Tuning a nanobody against a Nudix hydrolase domain

The site on this target, a Nudix hydrolase domain-containing protein from Chloroflexota, mixes greasy side chains with charged groups and exposed backbone, spread over a helix and neighbouring strands. A binder has to cover the nonpolar surface without stranding polar atoms that give up their water. All structures and binding changes here come from computation, not from experiment.

Target sequence: MDILTLMEEIQATARTGLAFSSNEYDRQRYQHLLTLVTNHYADLLQLPENEVLRRFQAETGCITPKLGADAAIFNQAGQILLMERVDGSGWCLPCGWVEVNETPAEAALREAYEETGLIVEAVRLVGVYSRKAGYEYSPHSMTAIVHLCHVISGSLTLSHEGKALQYWALDAVPRWHARHELYARDAWACLQSGAKWQAVSQ

Starting nanobody: QVQLQESGGGLVQAGGSLRLSCAASGYIFSINVMGWYRQAPGKEREFVAAIYRSGLTLYADSVKGRFTISRDNAKNTVYLQMNSLKPEDTAVYYCAASLRLEGGNFYWGQGTQVTVSS

This is the structural model for those sequences.
């Protein structure tokens, strides 16, 4: 278990305990755990400790993974549209966090436009993919929701979040970001299966 | 088959406002996305704004914060409220509609002229 995974488990346990405990001694223990973890998060995030503590206390209750949305876009040659990340972690699907008042499908459509300049429509759910904290230095556990999309219109336009945009043959991608190879290959199988595709649940 | 009828174009001074309308008729229940494109003389047609059936809206960077796309489902009409107009917004504005799962095939209106004087 790496340190980020450990800290995630500790802070989530502390915030849950503060929300549901009726015993003052147990609340003091949970508060102590939260204070210890806050110090390490403040250093990691380059934020004041009181700001980190305020953020944790504002979201007491059951802590849930963050939701991400990904758009799988293929051209007529069967190549997938990928973005090379500026952080050097490799090639990824157009993706981002699902925002308030937004469905995962809508987030995939918005992120495709914002990151690639393409207006797309969601065709089919590829799958739901959960991961634990620590991938690519993210402090958050997350669930990625991947949609197969078709291009409606637009021209490729690189966003500030990417180094390059390119259609790739799946076997020719030099380096995949995180688990995006899994998403891309399942999206290809989804495209080939059509209406008979059963979404991945992990 | 979908038919699109635009209205609301005209001449306006810089800093002014216009509201474009696009009424859809025909087989409208399959429309997934409606939007606006524009074409200035000697330039390529460019994306302005779109609204999905779900209510999701998209804007070109050049109009974000100044233009608002909306729809009236009862009238099957999409609006483009254009505020803080600039001479660079001068173009023929086209309404477009895409049917669900017909990707890349837009139905187009005939266009309406918007002219912004300095």
């Amino acid at each position: 278990m790496d340190i980020l995974t450990l800290m995630e488990e500790i802070q989530a346990t502390a915030r849950t305990g503060l929300a549901f405990s009726s015993n003052e001694y147990d609340r003091q223990r949970y508060q102590h755990l939260l204070t210890l973890v806050t110090n390490h998060y403040a250093d990691l995030l380059q934020l004041p400790e009181n700001e980190v503590l305020r953020r944790f206390q504002a979201e007491t209750g059951c802590i849930t993974p963050k939701l991400g949305a990904d758009a799988a876009i293929f051209n007529q040659a069967g190549q997938i549209l990928l973005m090379e990340r500026v952080d050097g972690s490799g090639w990824c699907l157009p993706c981002g966090w699902v925002e308030v008042n937004e469905t995962p499908a809508e987030a995939a459509l918005r992120e495709a436009y914002e990151e690639t300049g393409l207006i797309v429509e969601a065709v089919r759910l590829v799958g739901v993919y959960s991961r634990k904290a620590g991938y690519e230095y993210s402090p958050h556990s997350m669930t990625a929701i991947v949609h197969l999309c078709h291009v409606i219109s637009g021209s490729l336009t690189l966003s500030h979040e990417g180094k390059a945009l390119q259609y790739w043959a799946l076997d020719a991608v030099p380096r995949w970001h995180a688990r995006h190879e899994l998403y891309a290959r399942d999206a290809w199988a989804c495209l080939q299966s059509g209406a008979k595709w059963q979404a991945v649940s992990q | 088959q979908v038919q699109l009828q635009e209205s609301g174009g005209g001449l306006v001074q810089a800093g002014g406002s216009l509201r474009l309308s696009c009424a859809a008729s025909g087989y409208i229940f399959s429309i997934n996305v409606m939007g606006w494109y524009r074409q200035a003389p000697g330039k390529e047609r460019e994306f302005v704004a779109a609204i999905y059936r779900s209510g999701l809206t998209l804007y070109a960077d050049s109009v974000k914060g100044r233009f608002t796309i909306s729809r009236d489902n009862a009238k099957n009409t999409v609006y483009l409220q254009m505020n803080s107009l600039k001479p660079e917004d001068t173009a023929v504005y086209y309404c477009a509609a895409s049917l669900r799962l017909e990707g890349g095939n837009f139905y187009w209106g005939q266009g309406t002229q918007v002219t912004v004087s300095s």

Numbering runs sequentially along each chain, not by an antibody scheme. At the outset, the nanobody's CDR2 lies against the target's helix at Glu106, Leu109 and Tyr113, while CDR1 and CDR3 meet the strands around Glu121 and Ile152. Framework residues Tyr37 and Phe47 also make contact. Mutations are always in the nanobody, and each step is compared with the template, the best design up to that point.

Step 1 mutates valine 33 to leucine in CDR1, and predicted binding is stronger. Both side chains rest on the target's Ile152, so the partner is unchanged. Leucine reaches one carbon further and probably fills the space beside it better. Leu33 enters the template.

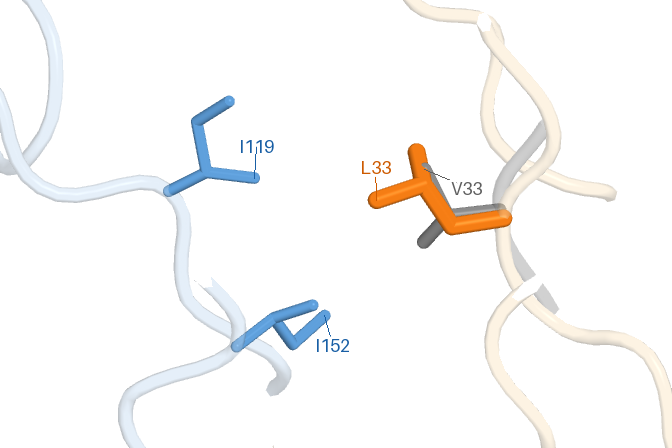
Valine 33 to leucine beside the target's Ile119 and Ile152, with the old side chain gray, the new one orange and target residues blue. These views use one predicted model apiece and draw its polar contacts as dashes; the text goes by what most predictions agree on, which may be fewer bonds.

Step 2 returns leucine 33 to valine and, in CDR3, changes arginine 100 to tryptophan, glycine 104 to asparagine and phenylalanine 106 to leucine. It ranks lower. Trp100 finds the target's Ala122 and Val123, but Leu106 only grazes Ile152 and Ser153, where phenylalanine sat firmly. Asn104 adds little contact. Undoing step 1 plausibly contributes, though the mutations cannot be separated.

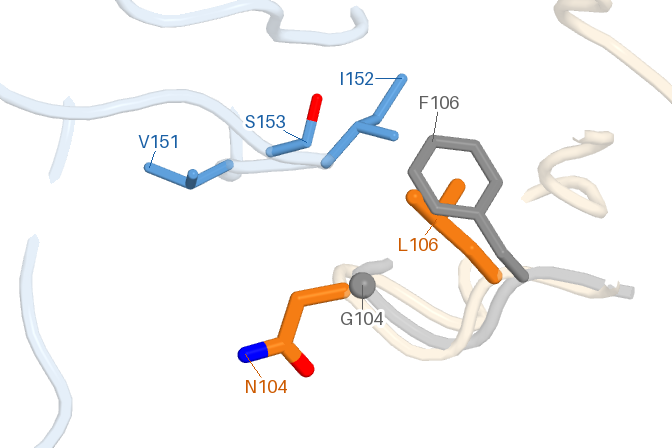
Phenylalanine 106 to leucine and glycine 104 to asparagine, near the target's Val151, Ile152 and Ser153.

Step 3 pairs phenylalanine 29 to aspartate in CDR1 with leucine 101 to glycine in CDR3, and the result scores above the template. Neither residue at position 29 has a lasting hold on the target. Gly101 gives up leucine's contact with the target's Val123 but keeps the backbone hydrogen bond to Glu121, which needs no side chain. The contacts do not explain the gain. Both mutations are carried forward.

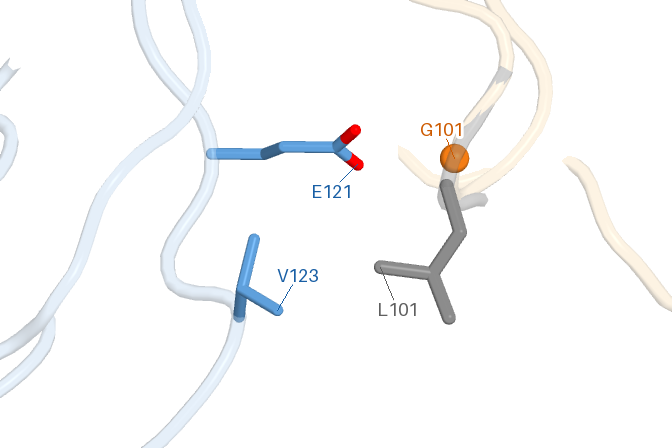
Leucine 101 to glycine, with the target's Glu121 and Val123.

Step 4 changes isoleucine 28 to threonine, glycine 103 to glutamate, glycine 104 to asparagine and phenylalanine 106 to leucine. Together they are expected to help. Thr28, in CDR1, stays off the target, as isoleucine did. In CDR3, Glu103 now lies against the target's His150. Asn104 rests on Val151 and forms a backbone-to-backbone hydrogen bond with it, where glycine bonded to Ile152. Leu106 keeps phenylalanine's partners, Ile152 and Ser153. The nanobody's Ser98 also reaches Ile152, while its Ser54 loses packing against the target's Glu106.

CDR3 seems to settle more fully along the strand, though no single mutation can take the credit. Asn104 and Leu106 also appeared in the lower-ranking step 2, so their company matters. All four join the template.

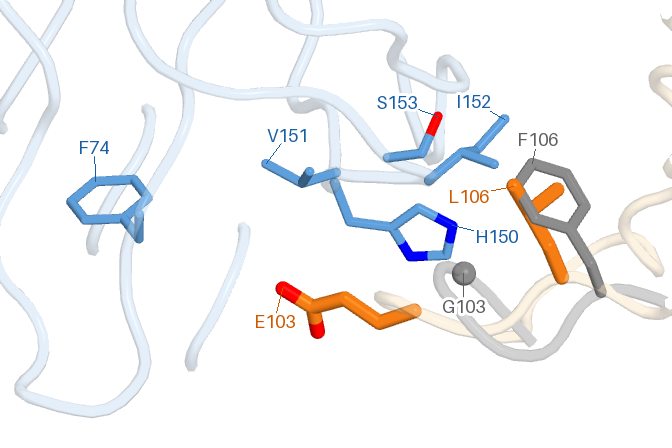
Phenylalanine 106 to leucine and glycine 103 to glutamate, with the target's Phe74 and His150 through Ser153.

Step 5 combines tyrosine 52 to arginine in CDR2 with glycine 101 to serine, and ranks far lower. No reliable binding arrangement emerges. In the template, Tyr52 covers the target's Leu109 and hydrogen-bonds to the backbone of Val120. A flexible, charged arginine seems a poor substitute for that ring, but Ser101 may share the blame.

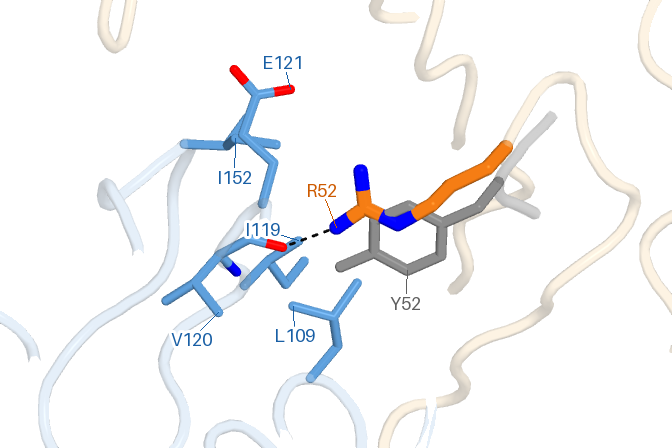
Tyrosine 52 to arginine, near the target's Leu109, Ile119, Val120 and Glu121.

With leucine 33 to tyrosine and, in CDR2, leucine 56 to valine, step 6 gives much weaker predicted binding. Tyr33 touches the target's Ile119 as well as Ile152, while the shorter Val56 keeps Glu106 but loses Leu109. The nanobody's Ser54 no longer hydrogen-bonds to the target's Glu106, and its Ser98 leaves Ile152. Crowding at position 33, a gap at 56, or both could be responsible.

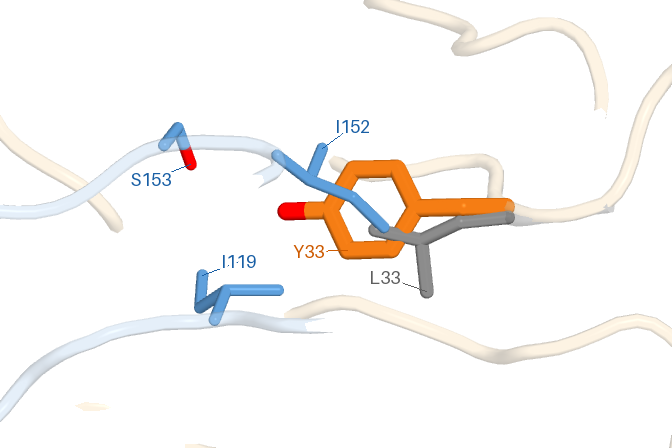
Leucine 33 to tyrosine, with the target's Ile119, Ile152 and Ser153.

Step 7, leucine 56 to histidine alone, is expected to hurt. Histidine keeps leucine's contacts with the target's Glu106 and Leu109 and adds a hydrogen bond to the Glu106 backbone. The nanobody's Glu103 gains one to His150. However, the Ser54 hydrogen bond and the Ser98 contact disappear. The new bonds apparently cannot pay for those losses and for a polar ring against Leu109.

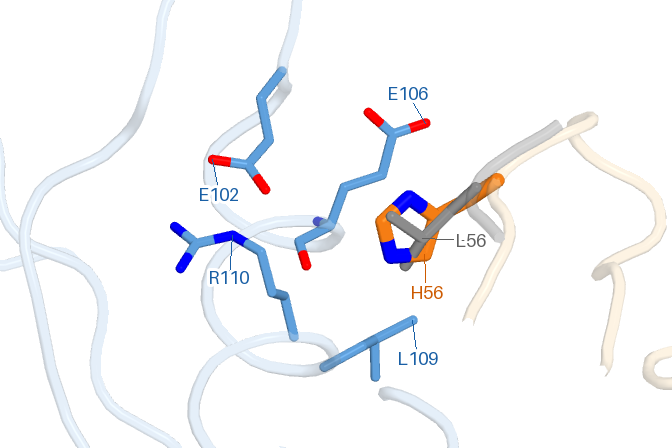
Leucine 56 to histidine, among the target's Glu102, Glu106, Leu109 and Arg110.

Step 8 mutates serine 54 to aspartate in CDR2 and scores below the template. Serine's hydroxyl can donate a hydrogen bond to the target's Glu106, whereas aspartate puts a negative charge next to that carboxylate. Repulsion in place of a bond is the likely cause. The nanobody's Ser98 again slips off Ile152.

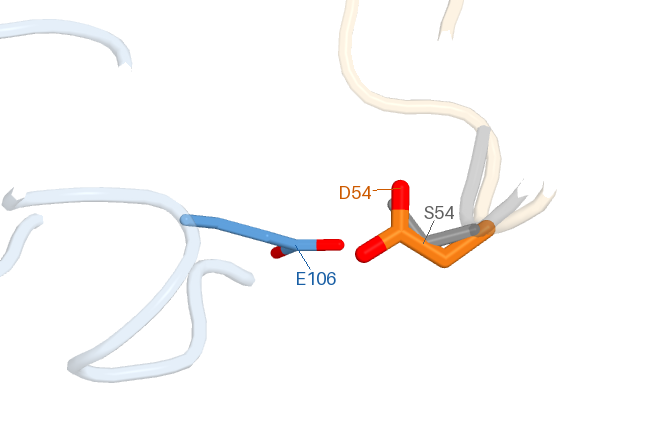
Serine 54 to aspartate, facing the target's Glu106.

Step 9 introduces tyrosine 52 to serine, serine 54 to threonine, leucine 56 to asparagine and arginine 100 to tyrosine. Predicted binding is far weaker, and the nanobody cannot be placed with confidence. Arg100 only brushed the target's Glu121, while Tyr52 and Leu56 both covered Leu109. Swapping that cover for small polar groups is a plausible cause, although none of the mutations is isolated.

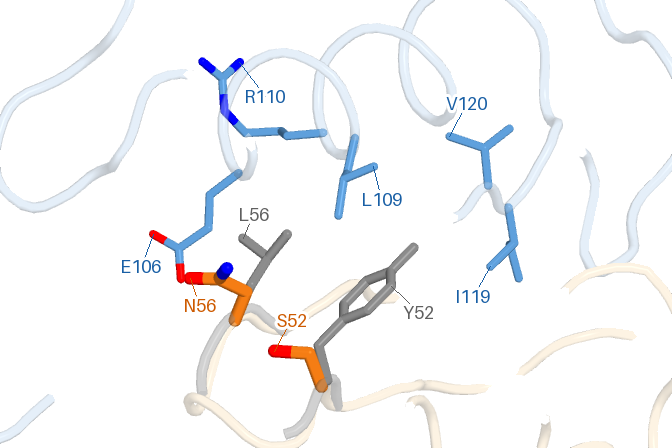
Leucine 56 to asparagine and tyrosine 52 to serine, overlaid on the template's pose near the target's Glu106, Leu109 and Val120.

Step 10 makes only tyrosine 52 to glutamine, and it ranks far below the template. Again there is no dependable model of the complex, so replacing this residue alone is enough to lose it. Glutamine can form hydrogen bonds, but it presumably lacks both the flat surface for the target's Leu109 and the reach to Val120.

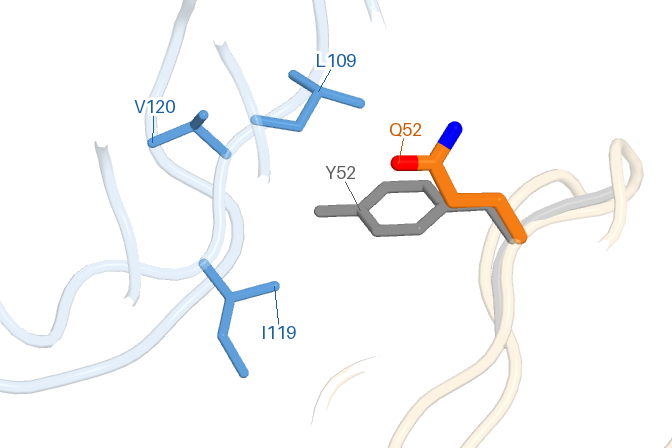
Tyrosine 52 to glutamine, placed in the template's pose beside the target's Leu109, Ile119 and Val120.

Step 11 takes leucine 33 to valine along with three CDR3 mutations: glutamate 102 to glutamine, glutamate 103 to alanine and asparagine 105 to leucine. The set is expected to hurt. Val33 still meets the target's Ile152 and Ala103 still meets His150, while positions 102 and 105 remain marginal. The nanobody's Leu106, however, loses Ile152. Thinner coverage of that isoleucine would agree with step 1, though removing the negative charges may also matter.

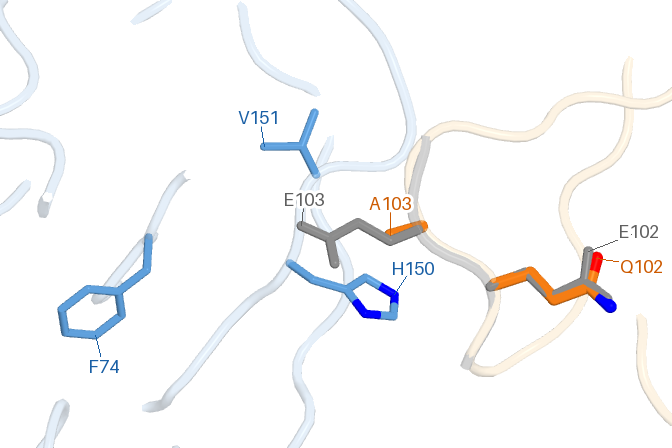
Glutamate 103 to alanine and glutamate 102 to glutamine, near the target's Phe74, His150 and Val151.

For leucine 56 to tyrosine with tyrosine 59 to arginine, both in CDR2, step 12 predicts weaker binding. Tyr56 hydrogen-bonds to the target's Glu102 and stays on Glu106 but leaves Leu109. Position 59 hardly reaches Tyr113 before or after. The Ser54 bond and the Ser98 contact are lost, as with valine and histidine at 56, which suggests that leucine's shape helps seat the loop.

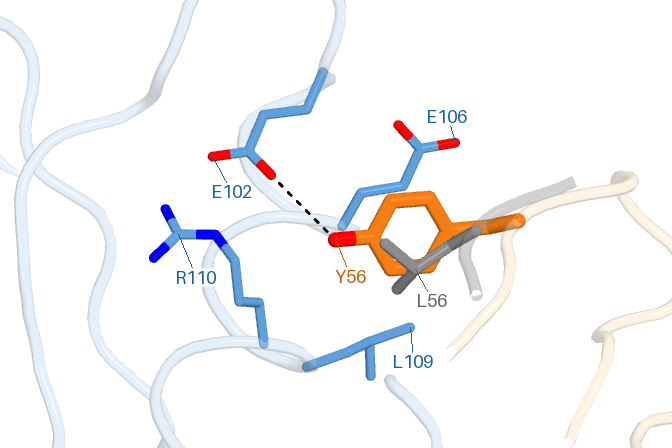
Leucine 56 to tyrosine, with the target's Glu102, Glu106, Leu109 and Arg110.

Step 13, tyrosine 52 to asparagine, scores far below the template. It yields no trustworthy placement. Asparagine is shorter still than glutamine and probably cannot span the target's Leu109 and the Val120 backbone as tyrosine does.

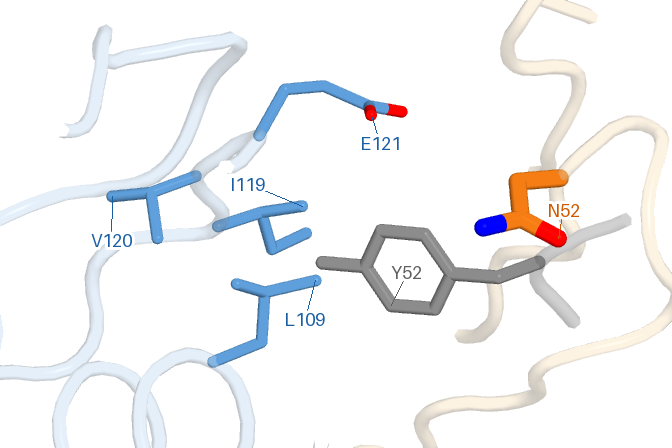
Tyrosine 52 to asparagine, near the target's Leu109, Ile119, Val120 and Glu121.

Step 14 mutates leucine 58 to tyrosine in CDR2, and predicted binding is much weaker. Leucine nestles against the target's Tyr113 and Ile119, whereas the tyrosine variant has no convincing bound arrangement. The space may be too tight for a rigid ring or offer its hydroxyl no partner.

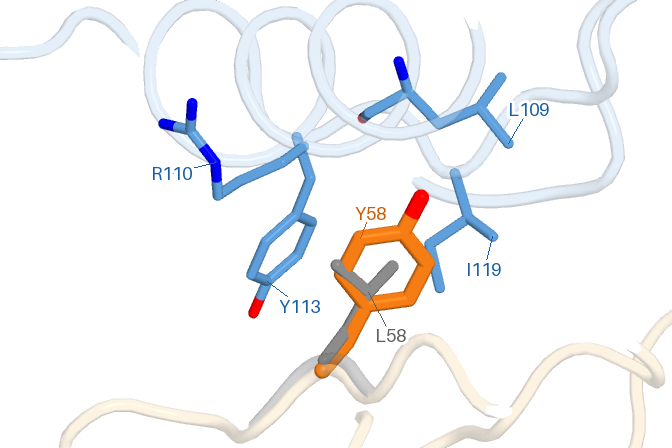
Leucine 58 to tyrosine, superposed on the template's pose among the target's Leu109, Arg110, Tyr113 and Ile119.

Step 15 changes leucine 33 to methionine, glycine 101 to threonine, glutamate 102 to arginine and glutamate 103 to arginine, and it ranks far lower. Met33 retains the target's Ile152, and Arg102 gains a backbone hydrogen bond to His150. But Thr101 loses the bond to Glu121, Arg103 comes off His150, Asn104 loses its backbone pairing with Val151, and Leu106 leaves Ser153. The nanobody's Leu58 also trades Ile119 for Arg110. CDR3 appears to be dislodged, perhaps by added bulk, reversed charge or both.

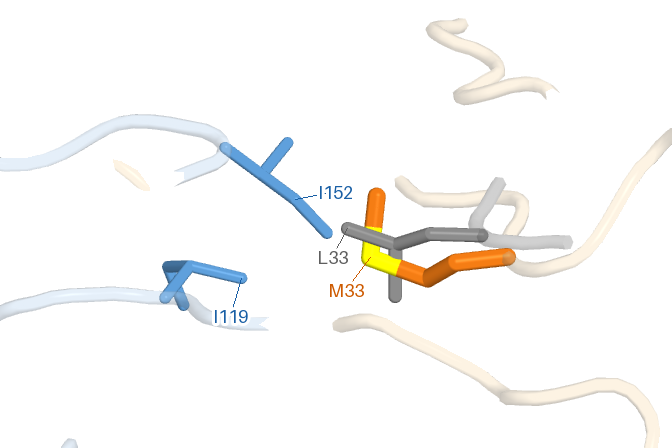
Leucine 33 to methionine, beside the target's Ile119 and Ile152.

The best design overall is the template from step 4. It carries Thr28, Asp29, Leu33, Gly101, Glu103, Asn104 and Leu106, ranks far above the starting nanobody, and has a confidently modelled interface.

Final nanobody: QVQLQESGGGLVQAGGSLRLSCAASGYTDSINLMGWYRQAPGKEREFVAAIYRSGLTLYADSVKGRFTISRDNAKNTVYLQMNSLKPEDTAVYYCAASLRGEENNLYWGQGTQVTVSS

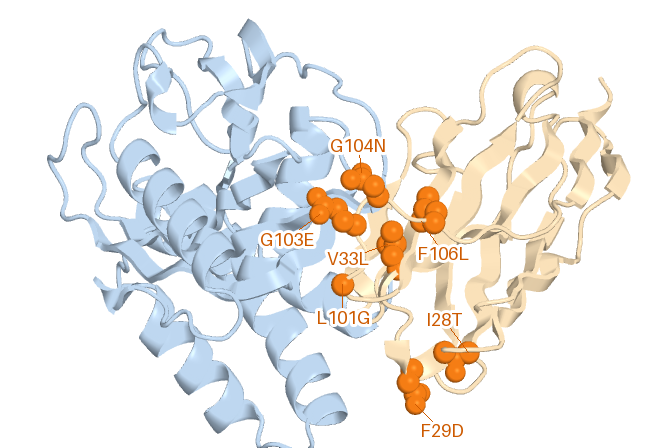
The final complex, with the target pale blue, the nanobody pale orange and side chains that differ from the start as orange spheres.

On the helix side, the predictions favor close nonpolar packing with well-placed hydrogen bonds. The target's Leu109 is best served by the nanobody's Leu56 and Tyr52, the latter also bonding to the Val120 backbone. The target's Tyr113 and Ile119 take Leu58 and Phe47, and its Glu106 suits a small neutral donor such as Ser54.

On the strand side, they favor leucine over valine at nanobody position 33, joined on the target's Ile152 by Ser98 and Leu106. Asn32 and the Gly101 backbone bond to the target's Glu121, and Tyr37 bonds to Ser153. Glu103 lies on His150 and Asn104 pairs with Val151, though these two are supported only as part of a group.

The predictions argue against replacing Tyr52 with a non-aromatic polar residue, putting tyrosine at 58, bringing a negative charge near the target's Glu106, or trading Leu56 for a ring that offers an extra hydrogen bond.